Nanobody designs against a stress-response A/B barrel domain

The target was a stress-response A/B barrel domain-containing protein from Alphaproteobacteria, possibly just one domain of it: MLLTRNRINRDVSAVTARPTLRHVVFFSAKDKADIPAIVEGLQLLSAIPHSTVFEVRQNNHRDALSSEVDVIVYAEFDSAEALSAYKADPLYEASIKAVRPLRDMRIAADF

The starting nanobody, numbered sequentially rather than by an antibody scheme, was: EVQLVESGGGVVQPGGSLRLSCVASRIDFRDAIMAWYRQTPGNQRDWLATINPLNIPRYADSVKGRFTVSRDNAKNTVYLQMNSLRPEDTALYYCRDLGTNYWGQGTLVTVSS

Folding the sequences together gives this model.
């Protein structure tokens, strides 16, 4: 079977900006009373340049199949280099230092 | 060893003001994220305010507009200015260094007529 050479959208969209890199990090707290402190430690990351979008949110627990995540960091970058620069900032180390003693799980994904 | 010493607690009338201090030693205070908590008997410690190395404060909704956190890096001291105090603010107040997870011993604030 031959596939058709039907290119649907090769017009203006091909001139758009670089692909967005999405950086998502999930955290759990050792003690639920420390969730606000984890949020405050992670909010320091908002002062780091290089991201185009940055959010820290608590899980609202609307999904019935999972409850392990307490706090979410969501960030977008224009490149892998921008993400690397973000992680090299002194405030990144300061945030890790504040959060590590309080969190249990940390799972990150980039896509 | 890290040591955090809170002071400035006392007895005040409703609507009154107090300024709490927390002197830190043996920490890298300039890079620390410092926080204030309070605890009533039988309850967990509640977060009230945080001040980061960029001198940017954040507050719990319950105290926003009434409490002000500040820091003096030359004195290794964090402050909590508490205005418009209410009976519900009666608690043991703690200073915390998030980076090392150390706590002070607390200072008692009593708001009563």

All structures and outcomes here are computed predictions, not laboratory measurements.

The R58M mutant gave a large predicted loss against the start, the initial working design. In the binder's CDR2, Arg58 had formed a salt bridge with target Glu40 and packed against Glu40 and Gln43. With neutral methionine there, no reliable pose emerged, suggesting that this design depended on the charge pair.

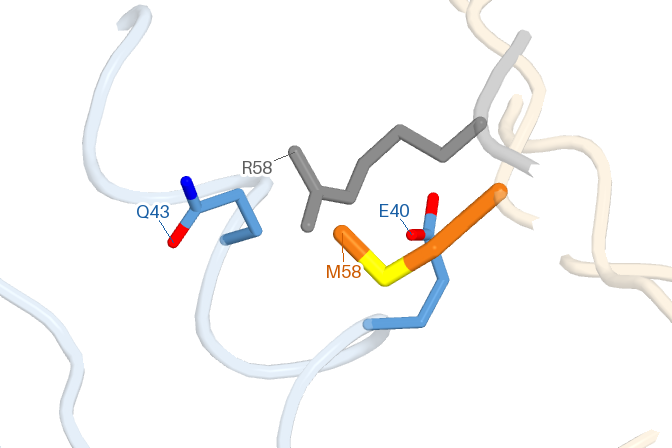
R58M near target Glu40 and Gln43, with the old side chain gray, the new one orange and target residues blue. Each close-up shows one of several predicted models, with close polar atoms joined by dashes; the text follows the consensus of the predictions, so the two can differ.

R96K, in CDR3, also brought a large predicted loss. Arg96 had made a salt bridge with target Asp34, whereas lysine held no consistent contact. Positive charge alone was not enough, perhaps because arginine's longer reach and broad guanidinium group were needed to meet the carboxylate.

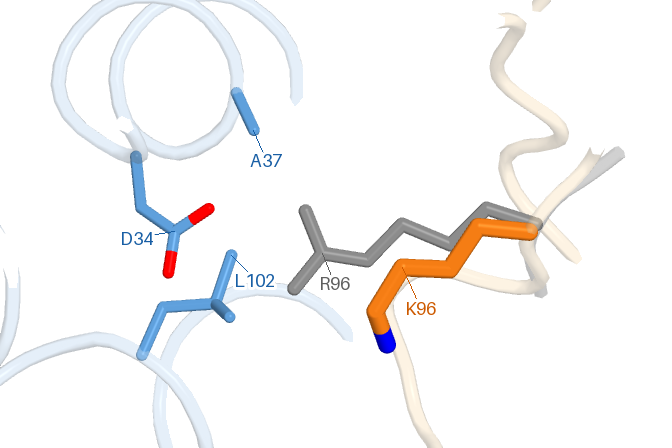
R96K with target Asp34, Ala37 and Leu102.

With I33Y in CDR1, the predicted loss was again large. Ile33 had rested against target Leu44 and Ala98, and the tyrosine mutant could not be placed with confidence. A bulky ring with a polar tip may have fitted poorly against that small hydrophobic patch.

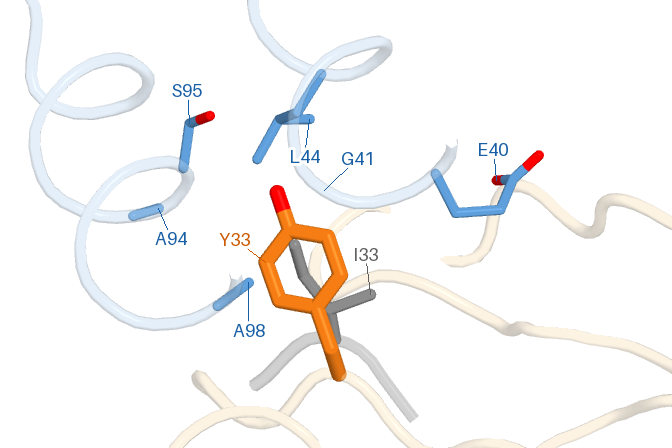
I33Y among target Glu40, Gly41, Leu44, Ala94, Ser95 and Ala98.

R96L produced a large predicted loss. Leucine could not reproduce the salt bridge to target Asp34, and the pose became uncertain. Together with the lysine result, this pointed to a need for both arginine's charge and its shape.

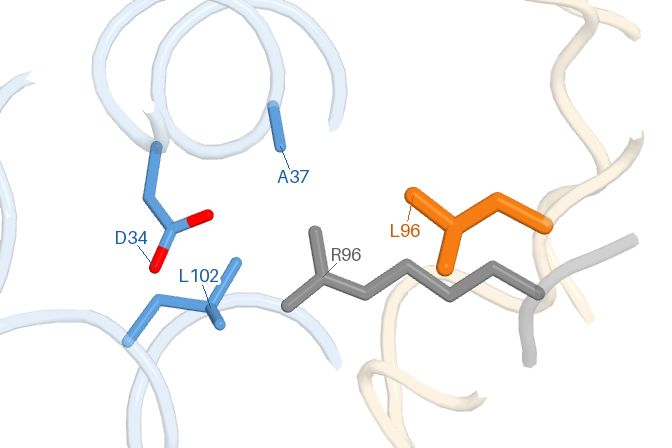
R96L with target Asp34, Ala37 and Leu102.

N52M, in CDR2, yielded a predicted gain and became the working design. Methionine packed against target Leu44, as asparagine had, but the pose shifted. Binder Ile33 picked up target Lys97, framework Tyr37 hydrogen-bonded to target Asp34, and framework Trp47 reached target Ala37. Binder Thr50, Pro53 and Arg58 lost their packing against target Glu40, Leu44 and Gln43, respectively. A flexible hydrophobic side chain plausibly suited this surface better than an amide, though the gain may have come from the whole rearrangement.

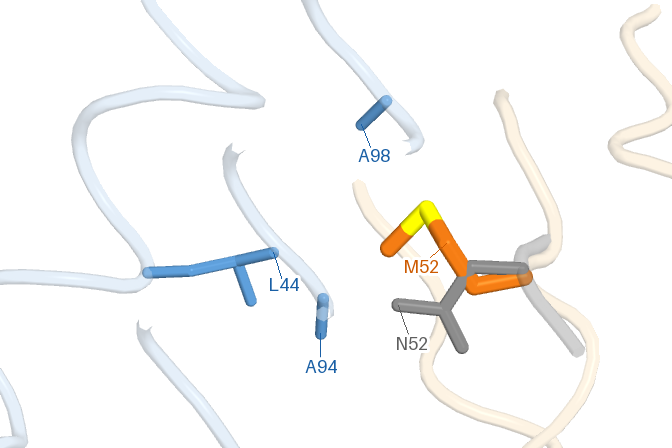
N52M with target Leu44, Ala94 and Ala98, the old binder laid onto the new pose.

L98F left the prediction essentially unchanged, so leucine stayed. Both side chains packed from CDR3 against target Pro101 and Leu102, a hydrophobic site that apparently accepted a ring without rewarding it.

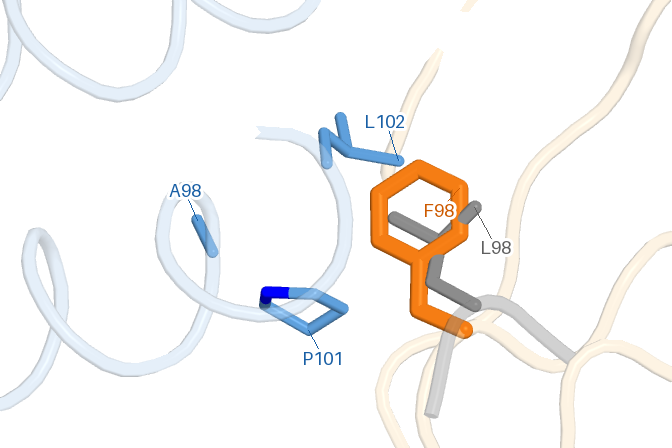
L98F beside target Ala98, Pro101 and Leu102.

A large predicted loss followed D31L in CDR1. Asp31 had made no consistent contact with the target, yet the leucine mutant had no dependable pose. The contacts did not explain this result.

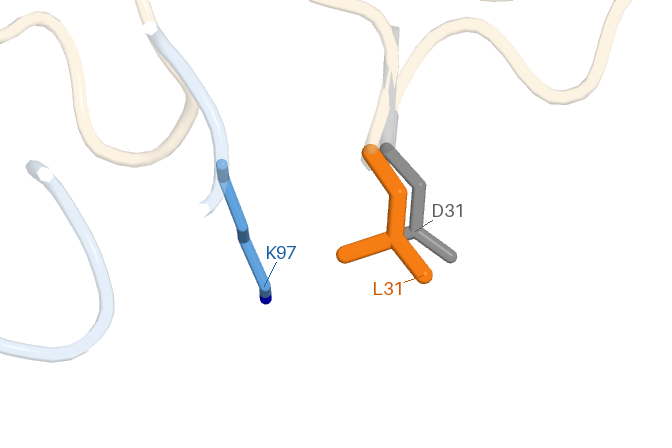
D31L and target Lys97, the mutant laid onto the earlier design's pose.

R58W came out as a large predicted loss. In the working design, Arg58 packed against target Glu40 and Leu44 and held Glu40 through both a salt bridge and a hydrogen bond to its backbone. Tryptophan left the pose unresolved, probably because a rigid, uncharged ring could not substitute for that flexible, charged arm.

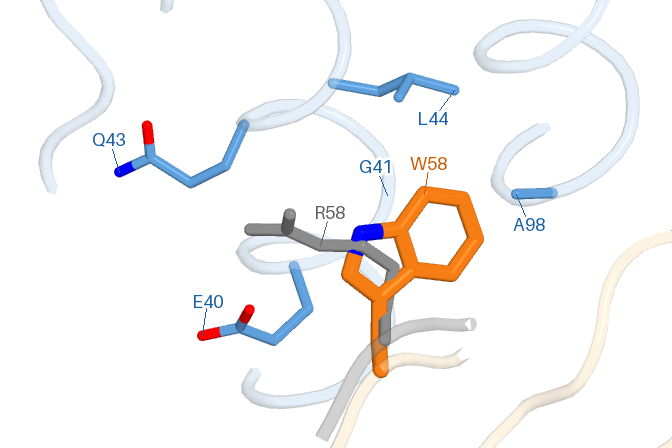
R58W with target Glu40, Gly41, Gln43, Leu44 and Ala98.

G99W, in CDR3, delivered a predicted gain and was carried forward. Glycine had only grazed target Pro101, while tryptophan lay against target Lys97, Arg100 and Pro101 and hydrogen-bonded to the Lys97 backbone. Binder Met52 also traded target Leu44 for Ala94. The added contacts may have helped, as might simply replacing a flexible glycine in the loop.

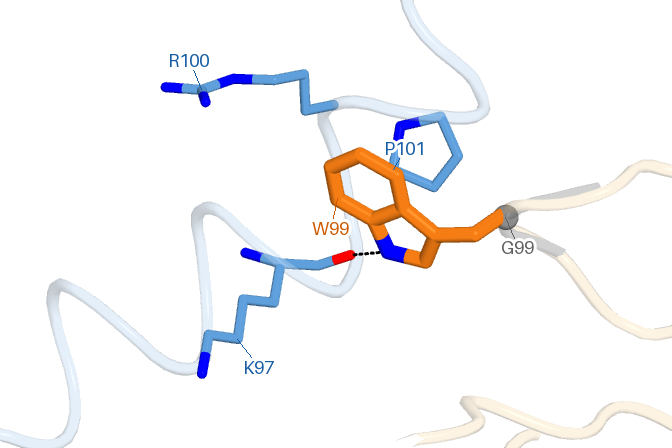
G99W against target Lys97, Arg100 and Pro101.

P53D+R58M gave a predicted gain, and both replacements entered the working design. Binder Pro53 had lacked a stable contact, whereas Asp53 formed a salt bridge with target Lys97, which binder Met52 now touched too. Met58 gave up arginine's polar bonds to target Glu40 but kept the packing against Glu40 and Leu44. R58M alone had fared badly in the starting design, so the new salt bridge or the intervening replacements may have made Arg58 dispensable. The separate contributions were not resolved.

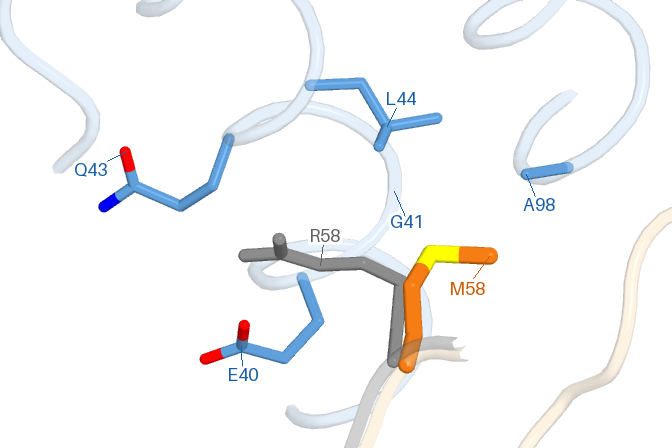
R58M with target Glu40, Gly41, Gln43, Leu44 and Ala98.

M58R+W99L resulted in a predicted loss. Arg58 recovered its salt bridge and backbone hydrogen bond to target Glu40 and still packed on Leu44. Leu99 kept only target Pro101 of tryptophan's partners, and neighboring binder Leu98 lost its own contact with that proline. Restoring the charge pair was therefore not enough to maintain the design, though neither replacement could be blamed individually.

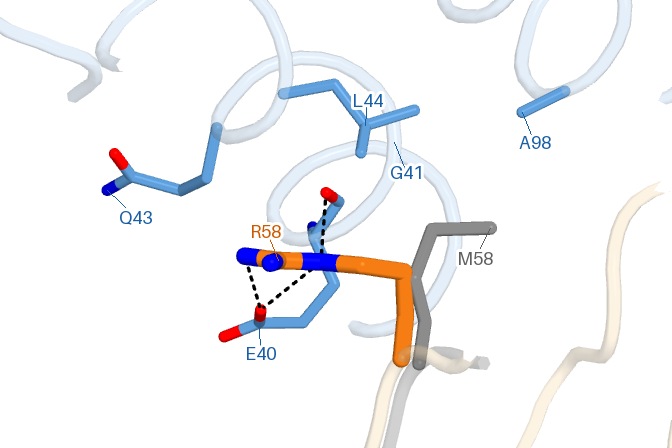
M58R with target Glu40, Gly41, Gln43, Leu44 and Ala98.

For D53R, the predicted loss was large. The salt bridge to target Lys97 gave way to a close approach of like charges, and binder Met52 lost its packing on that lysine. Repulsion was the likely cause, which supported keeping an acid at this position.

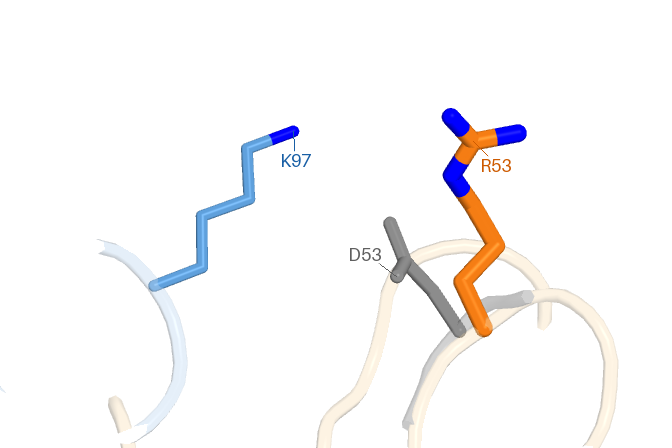
D53R facing target Lys97.

I56T, in CDR2, led to a large predicted loss. Ile56 had only brushed target Leu44, Leu91 and Ala94, and threonine made no lasting contact. The pose moved, and binder Met52 and Asp53 both let go of target Lys97. Despite its light contacts, the hydrophobic isoleucine may have kept the loop in position.

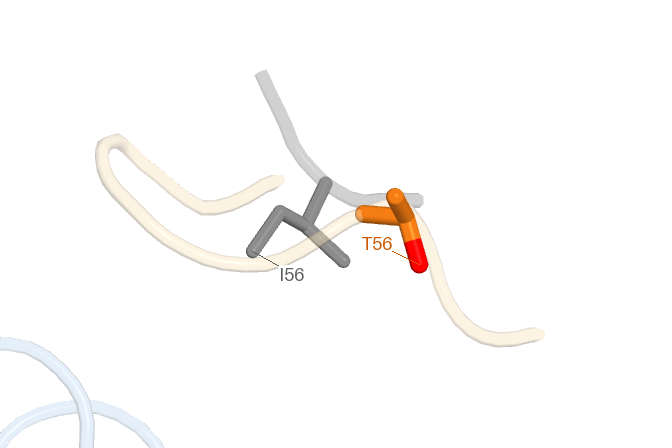
I56T, the old binder laid onto the new pose, with no target residue close enough to be drawn.

W99N made no clear difference to the prediction and was not adopted. Asparagine only skimmed target Pro101, losing tryptophan's packing and its hydrogen bond to the Lys97 backbone. Those contacts thus seemed unnecessary in this working design, casting doubt on them as the source of the earlier gain.

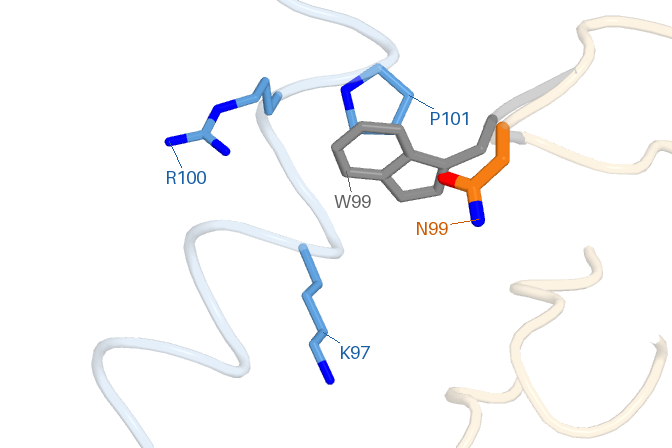
W99N with target Lys97, Arg100 and Pro101.

M58G+L98F showed a large predicted loss. Phe98 retained leucine's contacts with target Pro101 and Leu102, but Gly58 scarcely reached target Glu40 and no longer covered Leu44. As the pose shifted, binder Met52 left target Lys97, and framework Lys64 lost a salt bridge to Glu40. A like-charge approach between framework Asp61 and Glu40 also disappeared. Since L98F alone had been neutral in an earlier design, removing the side chain at position 58 was the likelier cause.

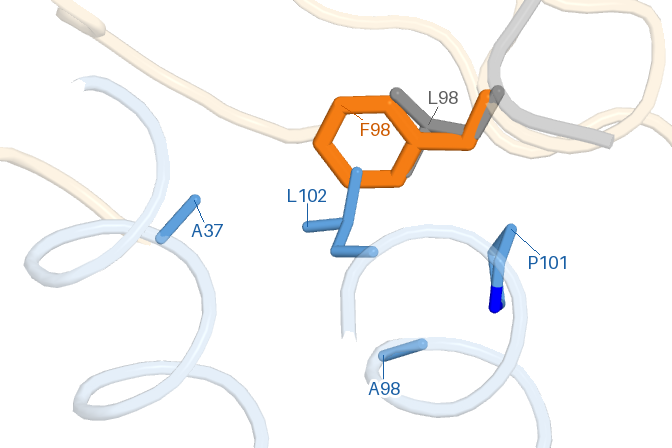
L98F with target Ala37, Ala98, Pro101 and Leu102.

M58W registered a large predicted loss. Tryptophan kept methionine's contacts with target Glu40 and Leu44 and added Gly41 and Ala98, while binder Met52 lost its packing on that same alanine. The ring may have crowded out its neighbor. Tryptophan had now fared poorly here in place of both arginine and methionine, suggesting a preference for a slender, flexible chain.

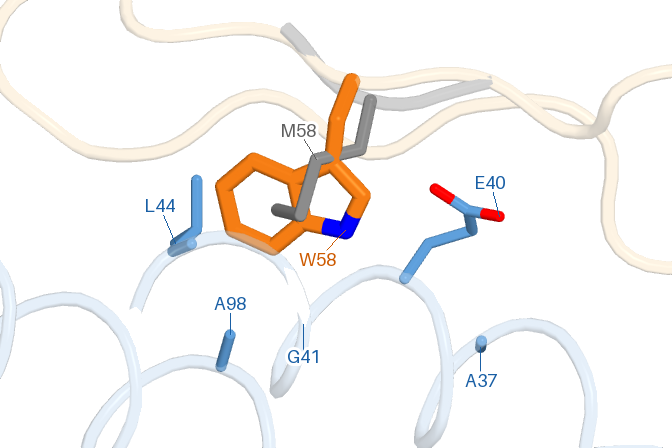
M58W among target Ala37, Glu40, Gly41, Leu44 and Ala98.

With W99E, the prediction held about level, and Trp99 was retained. Glutamate lost tryptophan's packing and backbone hydrogen bond, touched target Pro101 only lightly, and formed no salt bridge with target Lys97 or Arg100. Like asparagine, it showed that this position tolerated a smaller, polar side chain.

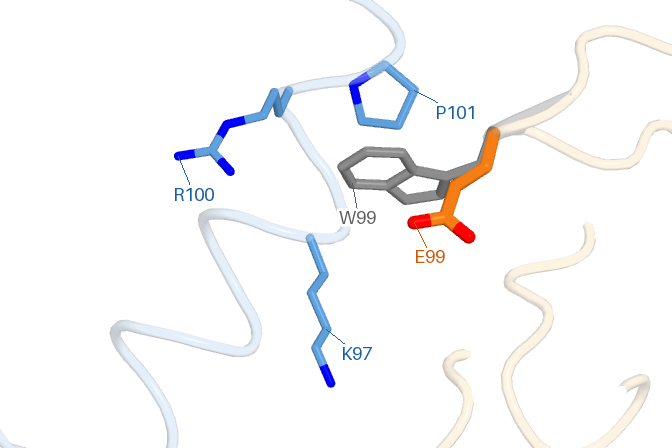
W99E with target Lys97, Arg100 and Pro101.

The best design overall carried N52M+P53D+R58M+G99W, a large predicted gain over the start with a confidently modelled interface: EVQLVESGGGVVQPGGSLRLSCVASRIDFRDAIMAWYRQTPGNQRDWLATIMDLNIPMYADSVKGRFTVSRDNAKNTVYLQMNSLRPEDTALYYCRDLWTNYWGQGTLVTVSS

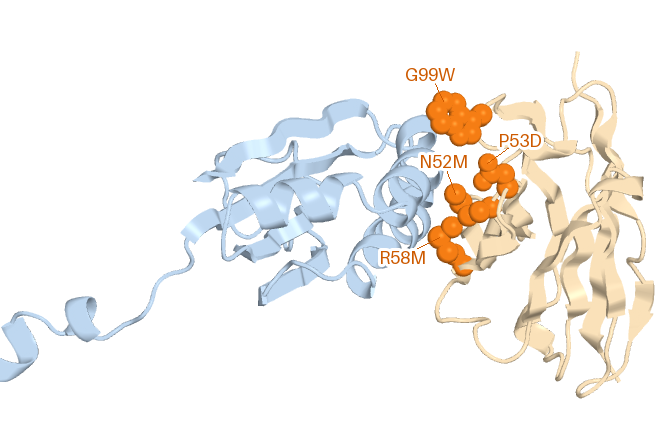
The final complex, target pale blue and binder pale orange, with side chains that differ from the start as orange spheres.

The predictions favored a binder that covered the hydrophobic surface of the target's helices and paired with the charges around it. The key charged residues were binder Arg96 opposite target Asp34, where neither lysine nor leucine served, and binder Asp53 opposite target Lys97. Long, flexible side chains suited CDR2, with Met52 on target Ala94, Lys97 and Ala98, and Met58 on target Glu40 and Leu44. Methionine at 58 was favored only in a design that also had Met52, Asp53 and Trp99, and the start needed arginine there.

In CDR3, position 98 accepted leucine or phenylalanine against target Pro101 and Leu102. At 99, tryptophan improved on glycine, but asparagine and glutamate later did about as well. The framework contributed too, although no mutant tested it: Tyr37 bonded to target Asp34, Gln44 packed on target Ala33, Trp47 covered target Pro36, Ala37 and Glu40, and Lys64 paired with Glu40 despite the nearby Asp61.

The predictions argued against tyrosine at binder position 33, a positive charge at 53, and tryptophan or probably glycine at 58. They also favored keeping binder Asp31 and Ile56, whose replacement was costly even though they made little or no contact with the target.